The target is a MalT-like TPR region domain-containing protein from a Pirellulaceae bacterium.

Target sequence: MADAPFDLLRAQRWFAVECNNAAWELLEKPNRTADETERMLHSAHASVHHWLAVGNELNRLRGMVLLANVYAGEGLSEGAVRYAELALALSEAAGEAQSPFDRATTLAAASRAYSLSGERENAQRFRALARQSAEKLEADDRPVFDQLCPSV

Starting nanobody, numbered sequentially along the chain: QVQLQESGGGLVQAGGSLRLSCATSTHSISRYNMAWFRQAPGKEREFVAVLLGESGVTDYANSVKNRFTISRDNAKNTVYLQMNSLKPEDTAVYYCAAKKNEYFLTRPSLYVNWGQGTQVTVSS

Predicted complex (target, then binder):
């Protein structure tokens, strides 16, 4: 317990969630400014940083999916692929511990990343896998998946 | 699919307090991320507060931070919104919502489980 004037673990969890929400909200803005792009990337990385301290394996998986999506949203294909591949590895290690939603969104992030990098066959393969996994989604997950893996 | 029912709305003077309840049909409320949204006449439904089921973390809209508190009672499978220092601009229909994923927690269009809403009116 450091000399922090607050509950350190609670604060780290709070920032992990707050930064996650900020990053997703900025990702949805059309025509982000350069400042907004930097805030989005910093928020996504800050969220993951805090999850690495206090989170579990699923928090780490979801953080890599966030990073893959924010890099893809800026057309930064090298970063998008890096974090999508980390997400794929975590998703495969998680097996049945992850939800169908976690699996489907991980595969969607990989498809988007490979599409940006020009890896057409991988992009199509992961899109098909994502949609196959999405057949198992619960009703409350489907609108979010459709947002992350649009039909066209 | 979870059914949600809000209660506790009413008329209150500015500066007053009110506590909303959202009874749920689940026996495992901790598996859900629970949120409150509100909608004033002629406006879009807006985020108020969320409580994450797995981690217990809470988050709030800036307009209500430090005045509103979201909480839950796992034994009663009920979520609450304690509203203090109420202002006329807090006047709205308040809705409880729930989902299991942690994505887009502040976007009402990405929730499918909703209560019927309860009216809160704050007079000057």
């Amino acid at each position: 317990m450091a000399d922090a004037p607050f509950d350190l673990l609670r604060a780290q969890r709070w920032f992990a969630v707050e930064c996650n929400n900020a990053a997703w909200e900025l990702l949805e803005k059309p025509n982000r400014t350069a400042d907004e792009t930097e805030r989005m990337l910093h928020s996504a990385h800050a969220s993951v940083h805090h999850w690495l301290a206090v989170g579990n394996e699923l928090n780490r998986l979801r953080g890599m999916v966030l990073l893959a999506n924010v890099y893809a949203g800026e057309g930064l294909s090298e970063g998008a692929v890096r974090y999508a591949e980390l997400a794929l590895a975590l998703s495969e290690a998680a097996g049945e511990a992850q939800s169908p939603f976690d699996r489907a969104t991980t595969l969607a992030a990989a498809s988007r990343a490979y599409s940006l990098s020009g890896e057409r066959e991988n992009a199509q393969r992961f899109r098909a896998l994502a949609r196959q996994s999405a057949e198992k989604l619960e009703a409350d997950d489907r609108p979010v998946f459709d947002q992350l893996c649009p039909s066209v | 699919q979870v059914q949600l029912q809000e209660s506790g709305g009413g008329l209150v003077q500015a500066g007053g307090s009110l506590r909303l309840s959202c009874a749920t049909s689940t026996h495992s409320i901790s598996r859900y991320n629970m949120a409150w949204f509100r909608q004033a006449p002629g406006k879009e439904r807006e985020f108020v507060a969320v409580l994450l089921g797995e981690s217990g973390v809470t988050d709030y809209a800036n307009s209500v931070k430090n005045r509103f508190t979201i909480s839950r009672d796992n034994a009663k499978n009920t979520v609450y919104l304690q509203m203090n220092s109420l202002k006329p601009e807090d006047t709205a229909v308040y809705y409880c919502a729930a989902k299991k994923n942690e994505y887009f927690l502040t976007r009402p269009s990405l929730y499918v489980n909703w209560g019927q809403g309860t009216q809160v009116t704050v007079s000057s």

The structures and binding effects described here, however plausible, are computed predictions and have not been measured.

## Candidate 1: Asp59→Lys/Asn101→Arg

The binder's Asp59, in CDR2, sits near the target's like-charged Glu18. Its Asn101, in CDR3, rests on target Phe101 and hydrogen-bonds to target Asp141 and the backbone of Asp140. Is making both positions positive a good idea for binding?

Prediction: It makes little difference, so the starting design stays. Lys59 forms a salt bridge with target Glu25, while Arg101 forms one with target Asp141 and still meets Phe101. These gains may only offset the lost hydrogen bonds.

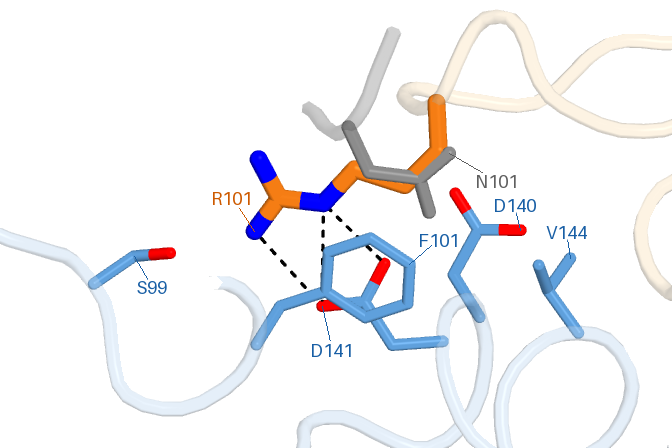
Asn101→Arg, with the old side chain in gray, the new one in orange, and target residues including Phe101, Asp140 and Asp141 in blue. The close-ups each come from a single predicted structure, whose polar contacts are dashed; some don't hold up in repeat predictions, and the text doesn't count them.

## Candidate 2: Asn101→Gly

Glycine removes the side chain that reaches target Phe101, Asp140 and Asp141. Does that compromise binding?

Prediction: Yes, severely. No reliable bound structure emerges, but lost hydrogen bonds and a floppier loop are likely causes.

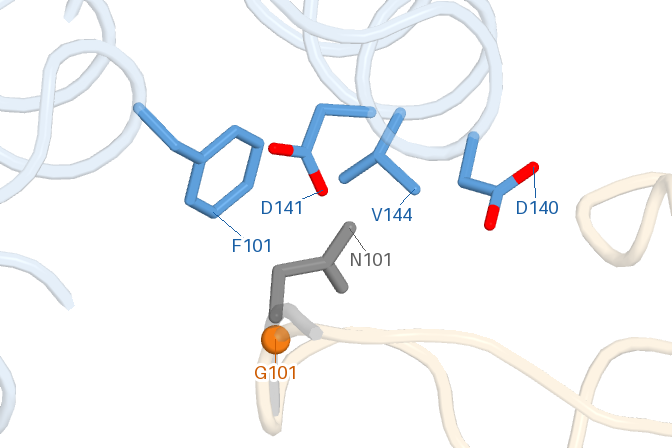
Asn101→Gly beside target Phe101, Asp140 and Asp141.

## Candidate 3: Val57→Ile/Phe104→Ile

The binder's Val57 lies against target Trp14 and Val17, while its Phe104 spans target Trp24, Glu28, Val144, Gln147 and Leu148. Do two isoleucines hold the target more firmly?

Prediction: No, about as firmly, and neither is kept. Ile57 trades target Trp14 for Arg13, and Ile104 retains only Trp24 and Glu28. The binder's Tyr103 also exchanges target Leu148 for Arg62. The contacts don't explain why the reduced packing is tolerated.

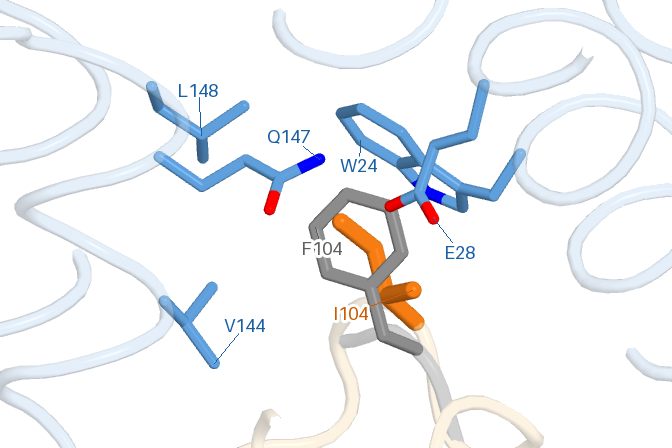
Phe104→Ile among target Trp24, Glu28, Val144, Gln147 and Leu148.

## Candidate 4: Leu110→Val

Leu110, in CDR3, covers the target's Pro143 and Val144. If we swap in valine, does the binder hold on any differently?

Prediction: Yes, its grip weakens. The bound arrangement is uncertain, though valine may be too short to cover this hydrophobic patch.

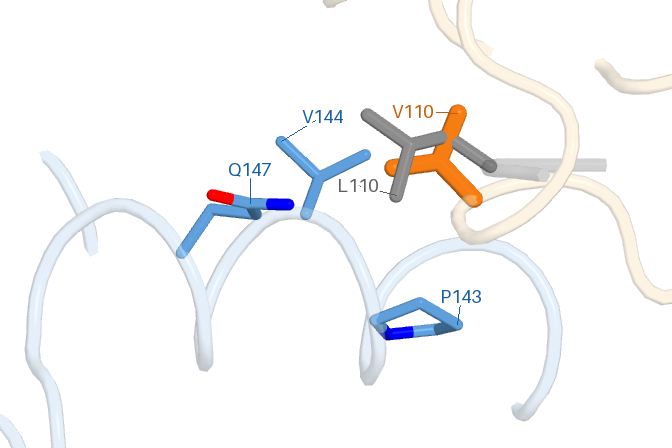
Leu110→Val near target Pro143, Val144 and Gln147.

## Candidate 5: Asn101→Tyr

Here an aromatic ring replaces the small amide that bonds to target Asp140 and Asp141. Does it impair binding?

Prediction: Yes, binding suffers, and Asn101 stays. The new contacts can't be placed reliably, but a rigid ring probably cannot reproduce the polar contacts that asparagine or flexible arginine makes.

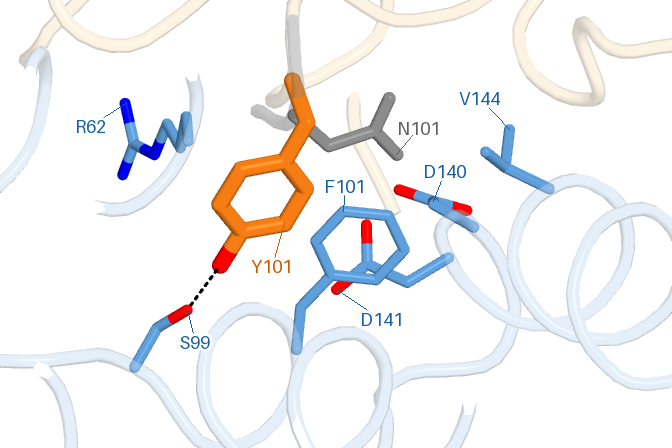
Asn101→Tyr near target Arg62, Phe101, Asp140 and Asp141.

## Candidate 6: Ser55→Ala/Thr106→Arg

Ser55, in CDR2, has no lasting target contact, and Thr106, in CDR3, only grazes target Glu25. Does this pair of mutations improve recognition?

Prediction: Yes, and this becomes the best design so far. Arg106 lies against target Glu25 and forms a salt bridge with it, while Ala55 brushes target Val17. Charge pairing seems the likelier contributor, though neither mutation is tested alone.

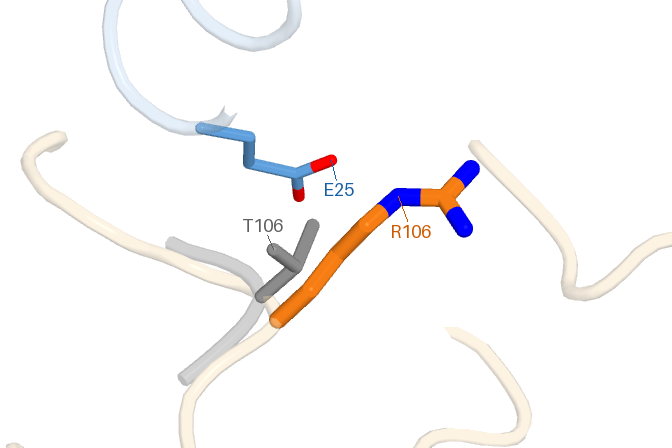
Thr106→Arg beside target Glu25.

## Candidate 7: Tyr103→Arg/Phe104→Val

The binder's Tyr103 nestles among target Trp24, Phe101, Val144 and Leu148, sharing much of that surface with its neighbor Phe104. Is replacing both rings a good idea or a bad one?

Prediction: A bad one, as binding falls far below the best design so far. No dependable pose is found. Removing two rings and bringing a charge to a greasy surface could both hurt.

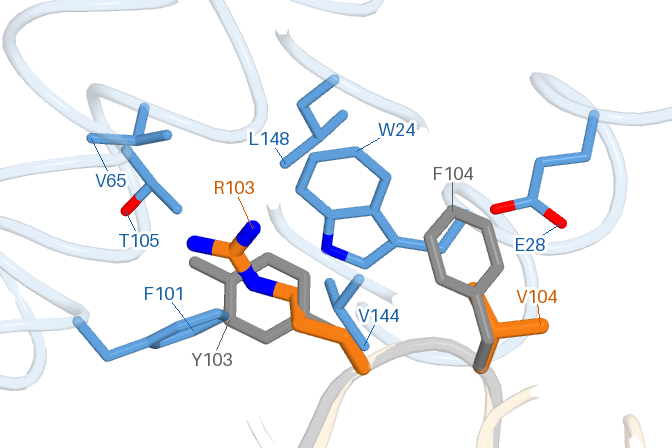
Tyr103→Arg/Phe104→Val among target Trp24, Phe101, Val144 and Leu148.

## Candidate 8: Glu54→Leu/Val112→Ile

Glu54, in CDR2, makes no consistent contact, while Val112, in CDR3, sits on target Asp140 and Pro143. Do these more hydrophobic replacements compromise binding?

Prediction: Yes, and both are dropped. Leu54 still finds no stable partner, and Ile112 adds target Ala139 to the existing contacts, which leaves the decline unexplained.

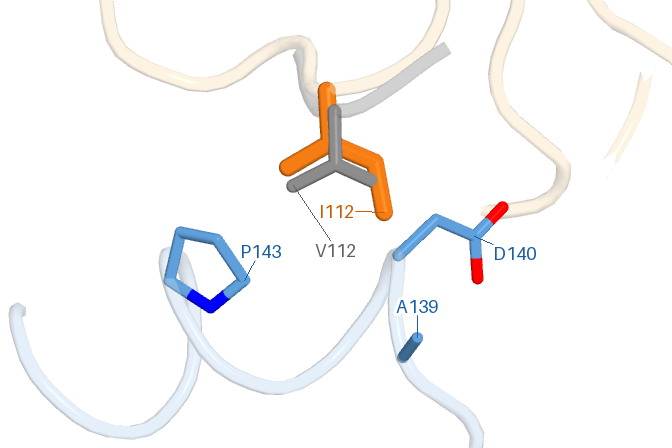
Val112→Ile against target Ala139, Asp140 and Pro143.

## Candidate 9: Arg106→Ser/Val112→Ala

The binder's Arg106 pairs with target Glu25, and its Val112 meets target Asp140 and Pro143. Does shortening both leave the target more firmly bound?

Prediction: No, less firmly. Ser106 hydrogen-bonds to target Glu25, Ala112 keeps only target Asp140, and the binder's Asn113 gains a hydrogen bond to that same aspartate. These bonds apparently cannot repay the lost salt bridge and packing.

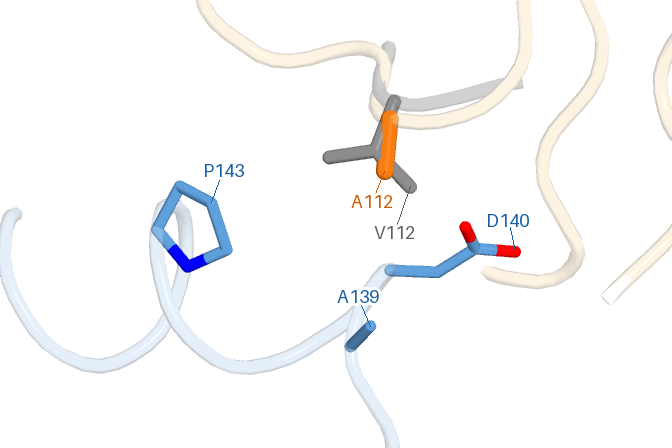
Val112→Ala near target Ala139, Asp140 and Pro143.

## Candidate 10: Leu52→Asn

Leu52, in CDR2, leans on the target's Val17. With asparagine there, does the binder hold on any differently?

Prediction: Yes, it holds on better, and Asn52 joins the best design so far. It touches the same target valine, so contacts alone don't explain the gain. A slightly smaller, polar side chain may suit the site better.

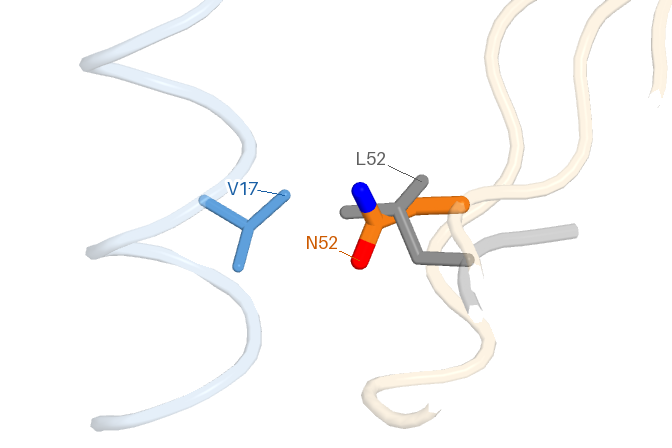
Leu52→Asn beside target Val17.

## Candidate 11: Glu102→Asp/Leu110→Tyr

In CDR3, Glu102 skims target Asn20, Asn21 and Arg62, while Leu110 covers target Pro143 and Val144. Do these mutations impair binding?

Prediction: No, binding improves, and both are carried forward. Tyr110 keeps leucine's contacts and reaches target Gln147, adding packing and a hydrogen bond. Asp102 only brushes target Asn20, Asn21 and Trp24. Tyrosine's reach is a plausible explanation, but its effect is not isolated.

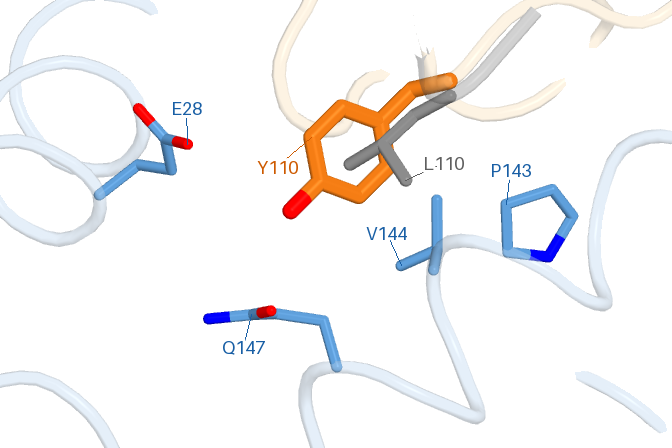
Leu110→Tyr with target Glu28, Pro143, Val144 and Gln147.

## Candidate 12: Phe104→Tyr/Tyr110→Asp

The binder's Phe104 now contacts target Trp24, Glu28, Val144 and Gln147, and its Tyr110 covers target Pro143, Val144 and Gln147. Does making both more polar improve recognition?

Prediction: No, recognition worsens sharply, with no trustworthy pose. Aspartate likely suits the hydrophobic patch poorly, and the added hydroxyl on binder residue 104 may be hard to accommodate.

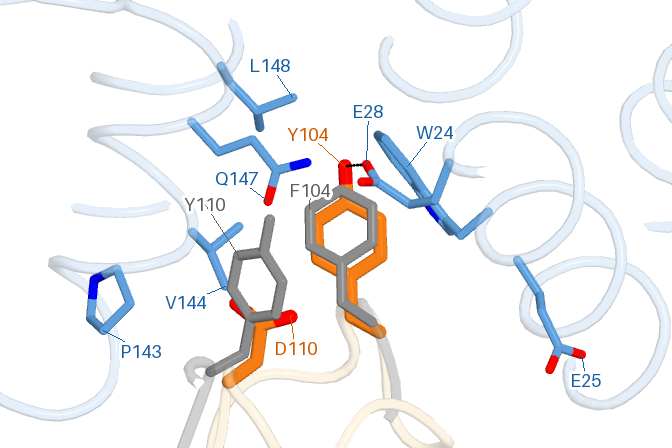
Phe104→Tyr/Tyr110→Asp near target Trp24, Glu28, Pro143, Val144 and Gln147.

## Candidate 13: Phe104→Leu

The binder's Phe104 bridges target Trp24 and Glu28 on one side and Val144 and Gln147 on the other. Is leucine a good idea here?

Prediction: No, binding drops. Leu104 touches only target Trp24, Glu25 and Glu28. Elsewhere, the binder's Tyr110 loses its hydrogen bond to target Gln147, and its Asn52 and Arg106 lose packing on target Val17 and Glu25, respectively. These wider losses may matter, since isoleucine also gave up the bridge in candidate 3 without a net cost.

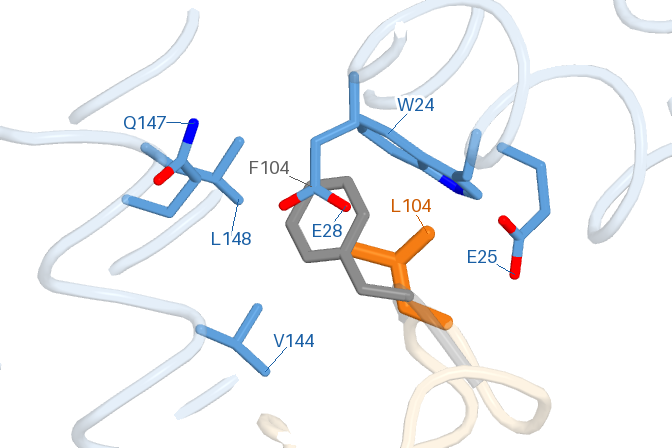
Phe104→Leu among target Trp24, Glu25, Glu28, Val144 and Gln147.

## Candidate 14: Val57→Ile/Ser109→Glu

Val57, in CDR2, now rests on target Trp14, Val17 and Glu18, and Ser109, in CDR3, just reaches target Pro143. Does this pair of mutations compromise binding?

Prediction: Yes, so neither stays. Ile57 loses target Glu18, the binder's Asn52 slips off target Val17, and Glu109 remains peripheral. Poorer CDR2 packing or extra negative charge near an acidic target could be responsible.

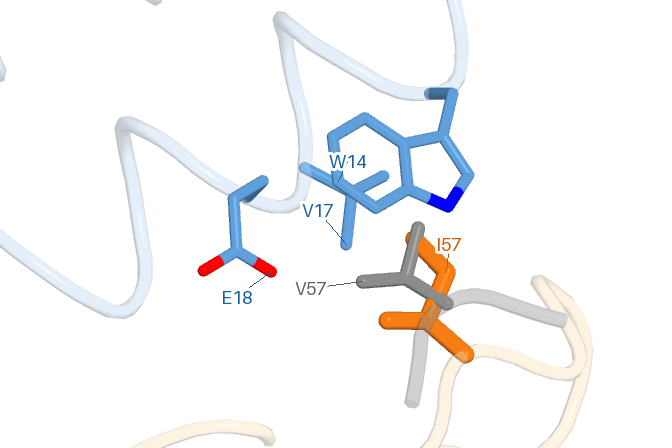
Val57→Ile beside target Trp14, Val17 and Glu18.

## Candidate 15: Asn52→Phe

The binder's Asn52 touches target Val17. Would a large ring leave the target more firmly bound?

Prediction: No, far less firmly, even though Phe52 reaches target Asn21 as well as Val17. With asparagine ahead of leucine too, the site seems to disfavor hydrophobic bulk.

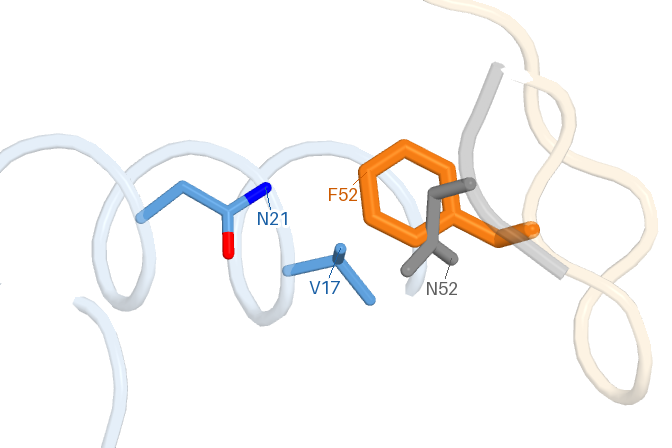
Asn52→Phe against target Val17 and Asn21.

## Candidate 16: Asn101→Asp/Leu105→Gln

The binder's Asn101 hydrogen-bonds to target Asp140 and Asp141, and the backbone of its Leu105 bonds to target Glu25. If we swap in this pair, does the hold change?

Prediction: Yes, it weakens greatly, and the pair is discarded. No clear pose emerges. Aspartate lacks asparagine's side-chain hydrogen-bond donor and would probably repel the target's two acids, though Gln105 may share the blame.

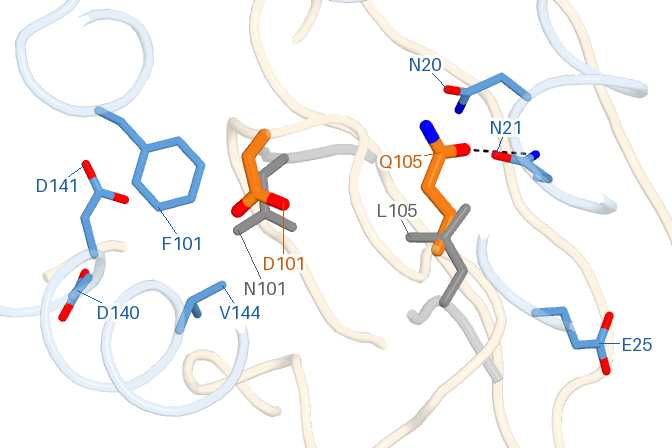
Asn101→Asp/Leu105→Gln near target Glu25, Phe101, Asp140 and Asp141.

## The final design

The best design overall is candidate 11, which carries Leu52→Asn/Ser55→Ala/Glu102→Asp/Thr106→Arg/Leu110→Tyr. It is predicted to bind far better than the starting nanobody, with a confidently modelled interface.

Final sequence: QVQLQESGGGLVQAGGSLRLSCATSTHSISRYNMAWFRQAPGKEREFVAVLNGEAGVTDYANSVKNRFTISRDNAKNTVYLQMNSLKPEDTAVYYCAAKKNDYFLRRPSYYVNWGQGTQVTVSS

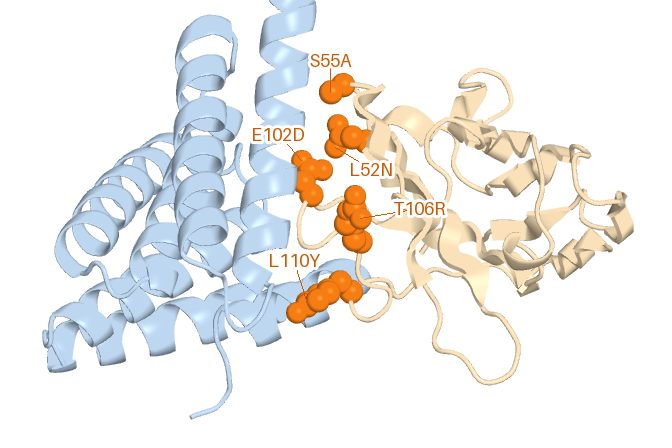
The final complex, with the target in pale blue, the binder in pale orange and the mutated side chains as orange spheres.

## What this target wants

The predictions favor an interface led by CDR3. The binder's Asn101 supplies hydrogen bonds to target Asp140 and Asp141, while its aromatic Tyr103 and Phe104 cover the hydrophobic surface around target Trp24 and Val144. Binder position 110 appears to want a large side chain over target Pro143 and Val144, with tyrosine also reaching Gln147. The binder's Arg106 and Arg107 complement target Glu25 and Glu28, and its Val112 fits against target Asp140 and Pro143. In CDR2, compact Asn52, Ala55 and Val57 gather around target Val17.

On the binder, the predictions argue against glycine or tyrosine at 101, leucine at 104, valine at 110 and phenylalanine at 52. Paired mutations also caution, less directly, against an acid at 101 or 110 and against removing both rings at 103 and 104.